Engineer: What is this design meant to bind, and how does it sit? It is a 63-residue minibinder against an archaeal SET domain-containing protein-lysine N-methyltransferase, possibly just one domain of that protein.

Target: MSMNVIVKKSGIERKGVFAKKDFKEGEVVIIWKPKKIVSKKERKKLPKDEQNHTAPTGDGRYIVMGVPERYVNHSCNPNTYAKNNSSIALNNIRKGEEITCDYSISGIDDWTMKCLCGSKNCRKKVYGNFFKLPKRLQKKYVPYLKDWFKEKFKNKLKEQK

Starting design: QPPYSFFAEMFFGNPKNAEDFARNLFKSSGLSEEEFEKLKKENAKDDDALAKAALEYVRKALQ

Analyst: The binder's first helix supplies much of the interface. Its F6 lies against target Y103 and W111, F7 against target M65, and F11 against target W32. From the second helix, F21 meets target I37, T57 and I63. From the fourth, L55 rests on target P34, K36 and I37, while D48 forms a salt bridge with target R61. The structures, and every verdict on whether binding rises, falls or holds, are computed rather than measured. Each mutant is compared with the parent, the best design so far.

Engineer: How would you describe the impact of D47W on binding?

Analyst: Negative, by prediction. In the binder's fourth helix, D47 only grazes target R61. With tryptophan, the binder has no reliable pose. A large ring may suit this polar edge poorly, but so faint a contact explains little.

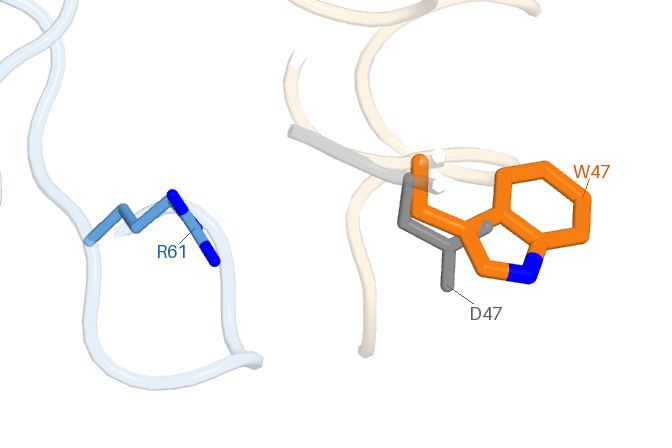
Binder swap D47W near target R61, with the old side chain gray, the new one orange and target residues blue. Each close-up shows one of several predicted models, with close polar atoms joined by dashes; the text counts only contacts that most of the models share.

Engineer: How does the mutant with S5A, N17Q and D48S stack up against the parent?

Analyst: Behind it in predicted binding, and its placement is uncertain. Alanine lacks the hydroxyl of binder S5, which hydrogen-bonds to target D109, and serine cannot replace the D48 salt bridge to target R61. Loop residue N17 merely brushes target D59. Either polar loss could matter, but the swaps can't be separated.

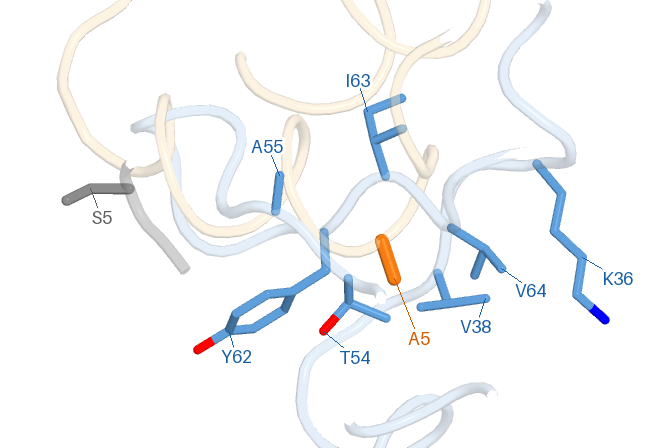
S5A in superposed designs, with target T54, A55 and I63.

Engineer: What do P2V and E9N do to binding?

Analyst: Nothing notable; predicted binding holds steady and the parent stays. Valine keeps the proline's contact with target Y103. In the first helix, N9 gives up E9's packing on target I108 and W148 and its hydrogen bond to the I108 backbone, but replaces a like-charge approach to target D109 with a hydrogen bond. Binder F21 also loses target T57. Gains and losses may cancel.

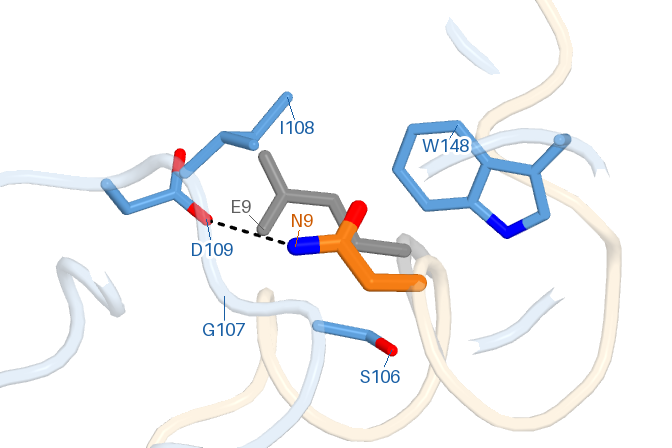
E9N beside target I108, D109 and W148.

Engineer: Do Y4S, F12Y and D48E compromise recognition of the target?

Analyst: No, recognition is predicted to improve, and this mutant becomes the parent. S4 gives up most of the tyrosine's packing on target N52, T54 and A55. Y12 keeps target P34 and I63 and adds A55. The longer E48 retains the salt bridge to target R61, now also packing against it and hydrogen-bonding to it through the binder backbone. The extra reach may help, though no swap earns the credit alone.

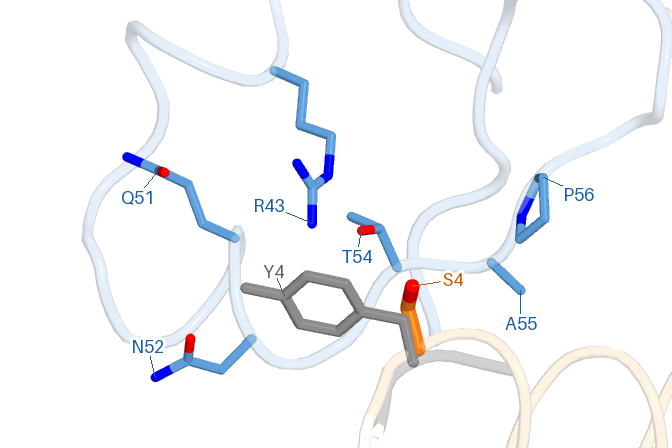
Y4S beside target N52, T54, A55 and P56.

Engineer: Is A8K a neutral change as far as binding goes?

Analyst: No, it's predicted to be highly detrimental. Binder A8 sits in the first helix against target P56. With lysine there is no trustworthy pose, which suggests that a long, charged side chain doesn't fit where a methyl group does.

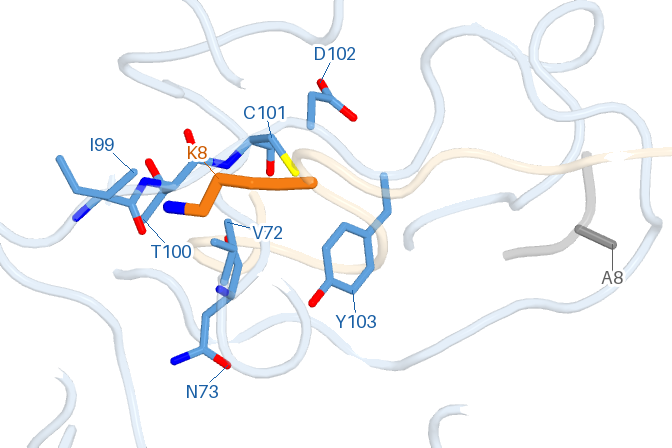
A8K in superposed designs, with target V72, C101 and Y103.

Engineer: What is the impact of E9Q on binding?

Analyst: Strongly negative, most likely. Binder E9 hydrogen-bonds to the backbone of target I108 and lies against W148. Glutamine would remove the like charge near target D109, yet the mutant finds no convincing pose. Asparagine is tolerated here alongside P2V, so loss of charge alone is a poor explanation.

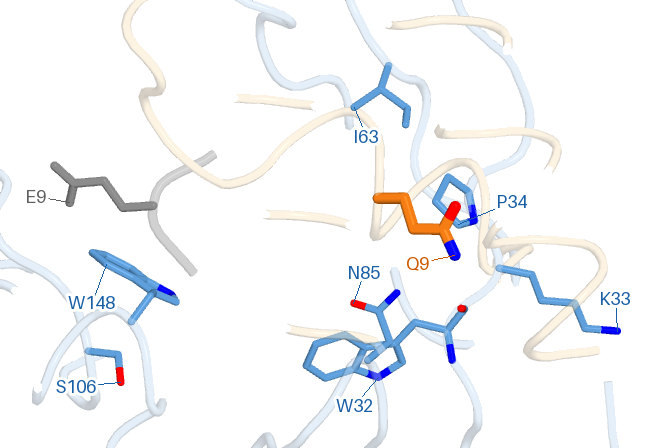
E9Q in superposed designs, with target W32, S106 and W148.

Engineer: How does the mutant with Y12P, A18T and S28N compare with the parent?

Analyst: Far behind in predicted binding, with no dependable pose. Proline removes the ring resting on target P34, A55 and I63 and could distort the binder's first helix. That makes it a plausible culprit, but the second helix changes too, at A18 against target D59 and at S28, whose backbone pairs with that of target N85.

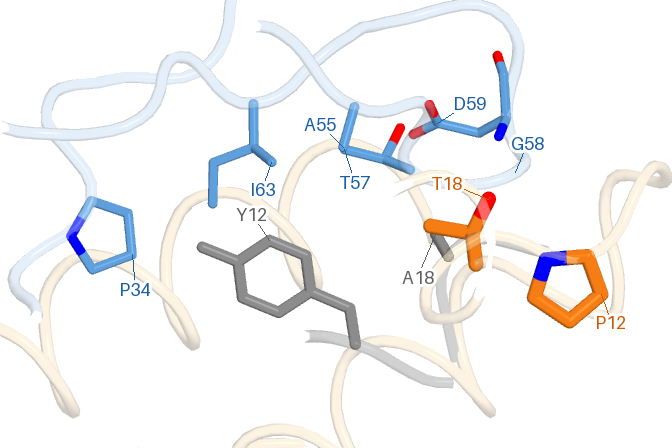
Y12P and A18T in superposed designs, with target P34, A55, D59 and I63.

Engineer: What does F6K do to binding?

Analyst: It weakens predicted binding sharply. Binder F6 nestles against the aromatic target residues Y103 and W111. Lysine puts a charge into that patch, and the pose becomes unreliable, so the site probably prefers a nonpolar partner.

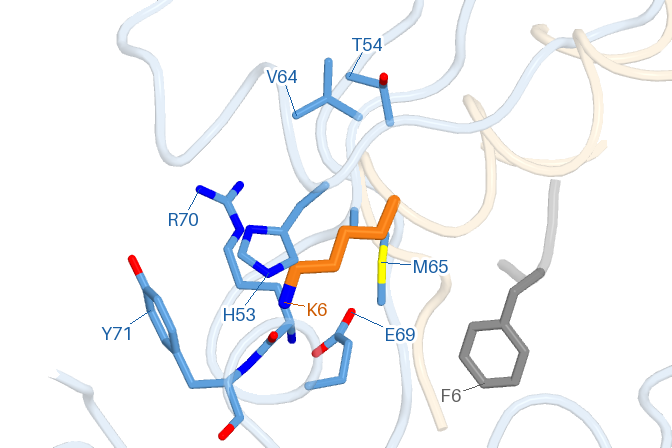
F6K in superposed designs, with target M65, E69 and R70.

Engineer: Do P2D and F11Y compromise recognition?

Analyst: Yes, severely, according to the prediction, and no clear pose emerges. In the parent, P2 touches target Y103 and W111, and F11 lies on target W32 and M65. The swaps bring a charge and a hydroxyl to these largely nonpolar contacts, and this mutant can't tell us which matters.

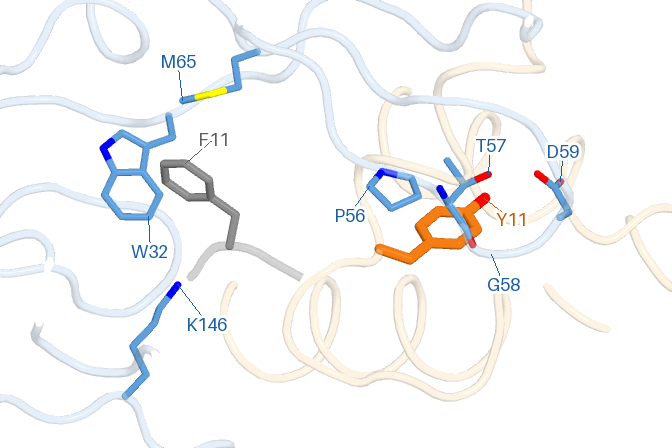
F11Y in superposed designs, with target W32 and M65.

Engineer: Are N17R and E48A neutral together?

Analyst: No, they're expected to be very detrimental, leaving the binder's position unresolved. N17 only skims the target loop from T57 to D59, whereas alanine at 48 cannot make the salt bridge to target R61. Both mutants lacking that acid fall behind, which hints at its value, though both also alter N17.

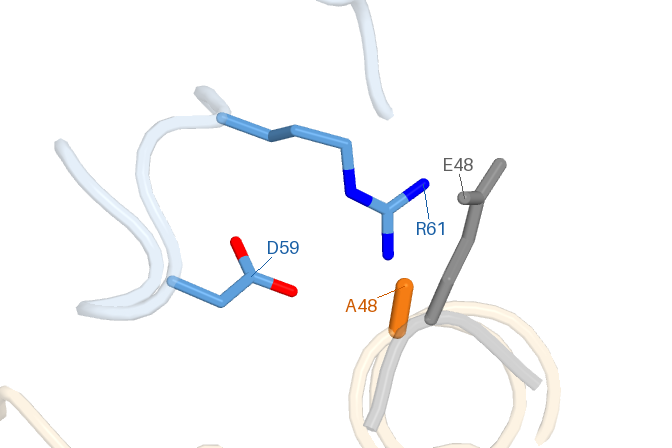
E48A in superposed designs, with target D59 and R61.

Engineer: How would you describe the impact of S4Y and R59K?

Analyst: Negative, most likely. The restored Y4 packs against target N52 and H53 and hydrogen-bonds to the N52 backbone, more than serine manages. In the fourth helix, however, K59 loses the arginine's hydrogen bond to the backbone of target P34. Lysine's shorter reach may be the cost, though the swaps aren't separated.

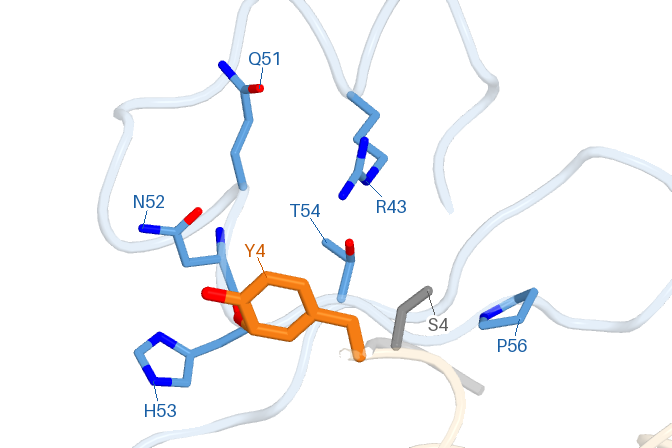
S4Y beside target N52, H53 and T54.

Engineer: How does P2L stack up against the parent?

Analyst: Far behind it in predicted binding. Binder P2 rests on target Y103 and W111, and with leucine no pose is well supported. Leucine is nonpolar too, and valine is tolerated alongside E9N, so the contacts don't account for this.

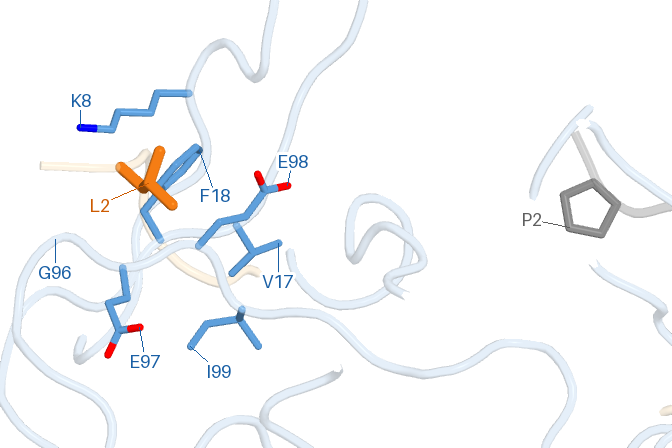
P2L in superposed designs, with target V17, F18 and I99.

Engineer: What do F6I and F7L do to binding?

Analyst: They strengthen it, by prediction, and both carry forward. I6 keeps target W111 but loses Y103 and a backbone hydrogen bond to D109. L7 keeps target M65 and adds R70, V72 and Y103. Nearby, binder S4 gains contact with target N52, and S5 hydrogen-bonds to the backbone of target T54. The smaller, still nonpolar pair may let the first helix seat better.

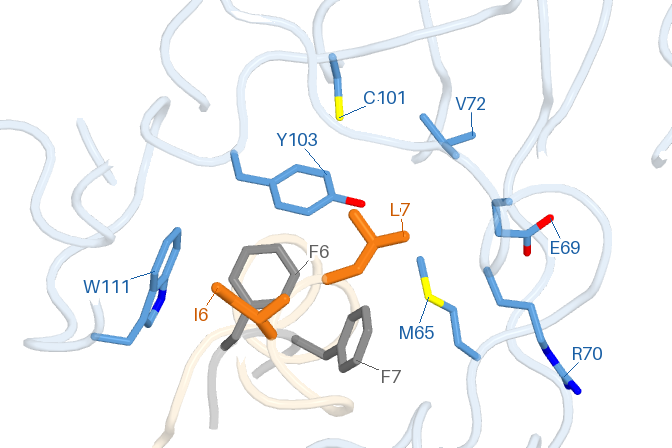
F7L and F6I in superposed designs, with target M65, R70, V72, Y103 and W111.

Engineer: Does S28A compromise recognition?

Analyst: Yes, it's predicted to suffer heavily, and the pose is left in doubt. S28, in the binder's second helix, makes a backbone-to-backbone hydrogen bond with target N85. Alanine could in principle do the same, so that contact doesn't explain the loss.

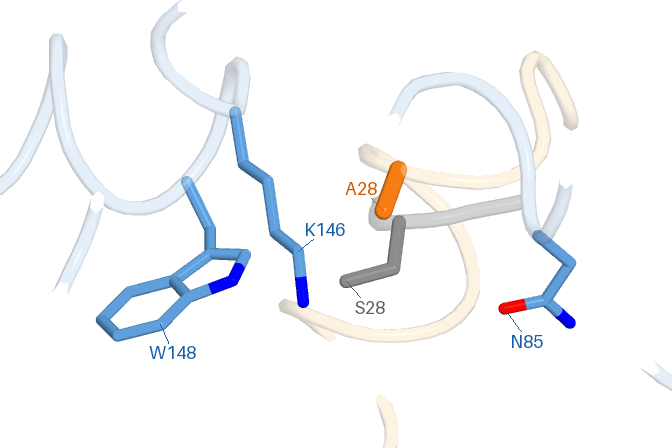
S28A in superposed designs, with target N85, K146 and W148.

Engineer: Is A51Q a neutral change?

Analyst: No, it's predicted to be beneficial, and it joins the parent. From the fourth helix, A51 hardly reaches target I37, D59 and R61. Glutamine hydrogen-bonds to target T57, including its backbone, and to R61. Binder S28 also gains contact with target N84, while D47 comes near the like-charged target D59. Since the swap comes alone it earns the credit, probably because its amide spans the gap to a polar surface.

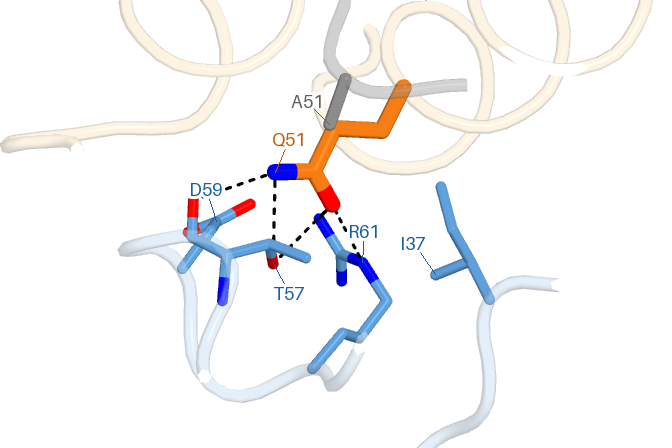
A51Q beside target I37, T57, D59 and R61.

Engineer: What impact do S4R and N14L have on binding?

Analyst: Negligible, most likely, so neither is kept. Binder residue 4 trades packing and a backbone-directed hydrogen bond at target N52 for packing on H53 and a hydrogen bond to the R70 backbone. In the loop after the first helix, L14 packs on target I108, which asparagine only brushes. The new contacts bring no evident net gain.

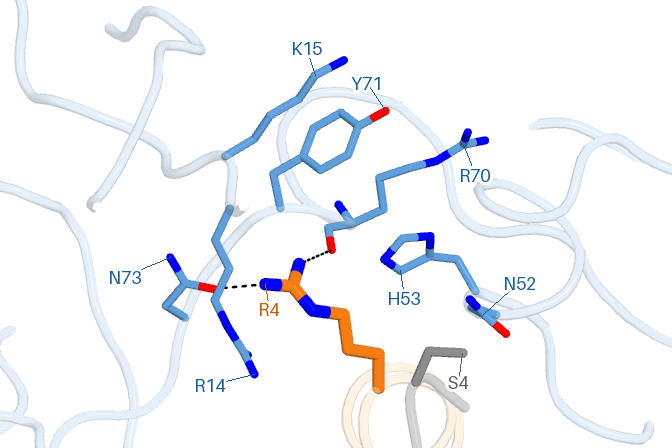
S4R beside target N52, H53 and R70.

Engineer: How does the mutant with P2D and F26M stack up against the parent?

Analyst: Ahead of it in predicted binding, so both swaps are kept. D2 gives up the proline's contacts with target Y103, W111 and M113, and residue 26, in the second helix, has no lasting target contact before or after. The contacts don't explain the gain. Aspartate is evidently acceptable here, which casts suspicion on F11Y in their earlier pairing, although that parent differs.

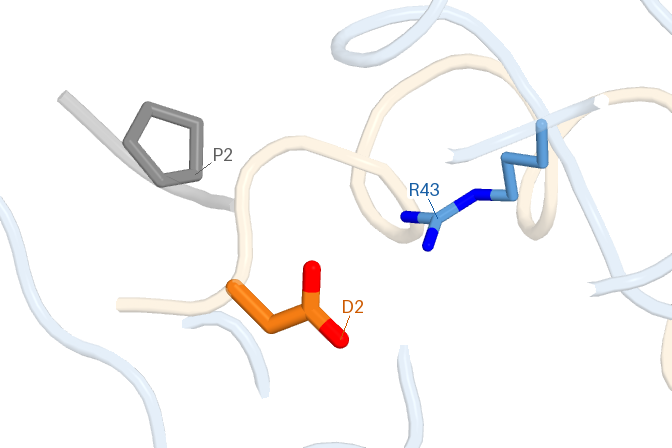
P2D in superposed designs, with target R43.

Engineer: Which design is best overall?

Analyst: That last mutant, carrying P2D, Y4S, F6I, F7L, F12Y, F26M, D48E and A51Q. It is predicted to bind far better than the start, with a confidently modelled interface.

Final design: QDPSSILAEMFYGNPKNAEDFARNLMKSSGLSEEEFEKLKKENAKDDEALQKAALEYVRKALQ

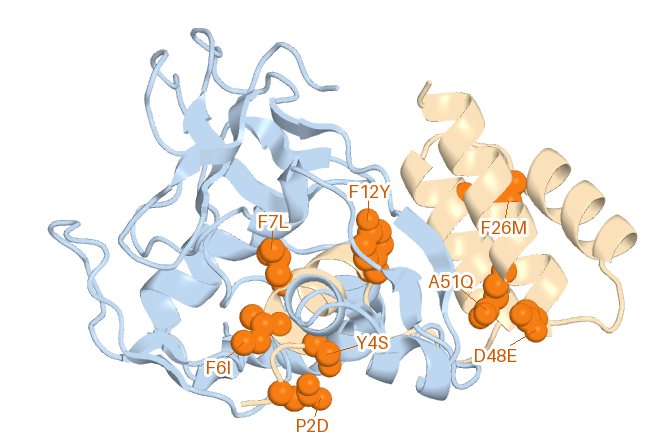
The whole final complex, with the target pale blue, the binder pale orange and side chains that differ from the start as orange spheres.

Engineer: What does this target want from a binder?

Analyst: The predictions favor a largely nonpolar face on the first helix. In the final model, binder I6 meets target W111, L7 meets M65, R70 and Y103, and M10 meets Y103 and I105. Small A8 fits against target T54, A55 and M65, while the rings of F11 and Y12 share target W32. Binder F21 and L55 add nonpolar packing around target I37.

On the fourth helix, they favor polar side chains with reach: glutamine at 51 for target T57 and, less certainly, glutamate at 48 for target R61 and arginine at 59 for the target P34 backbone.

They disfavor lysine at binder positions 6 and 8 and tryptophan at 47, and, for less clear reasons, leucine at 2, glutamine at 9 and alanine at 28. Proline at 12 and tyrosine at 11 are suspect too, though each appears only alongside other swaps.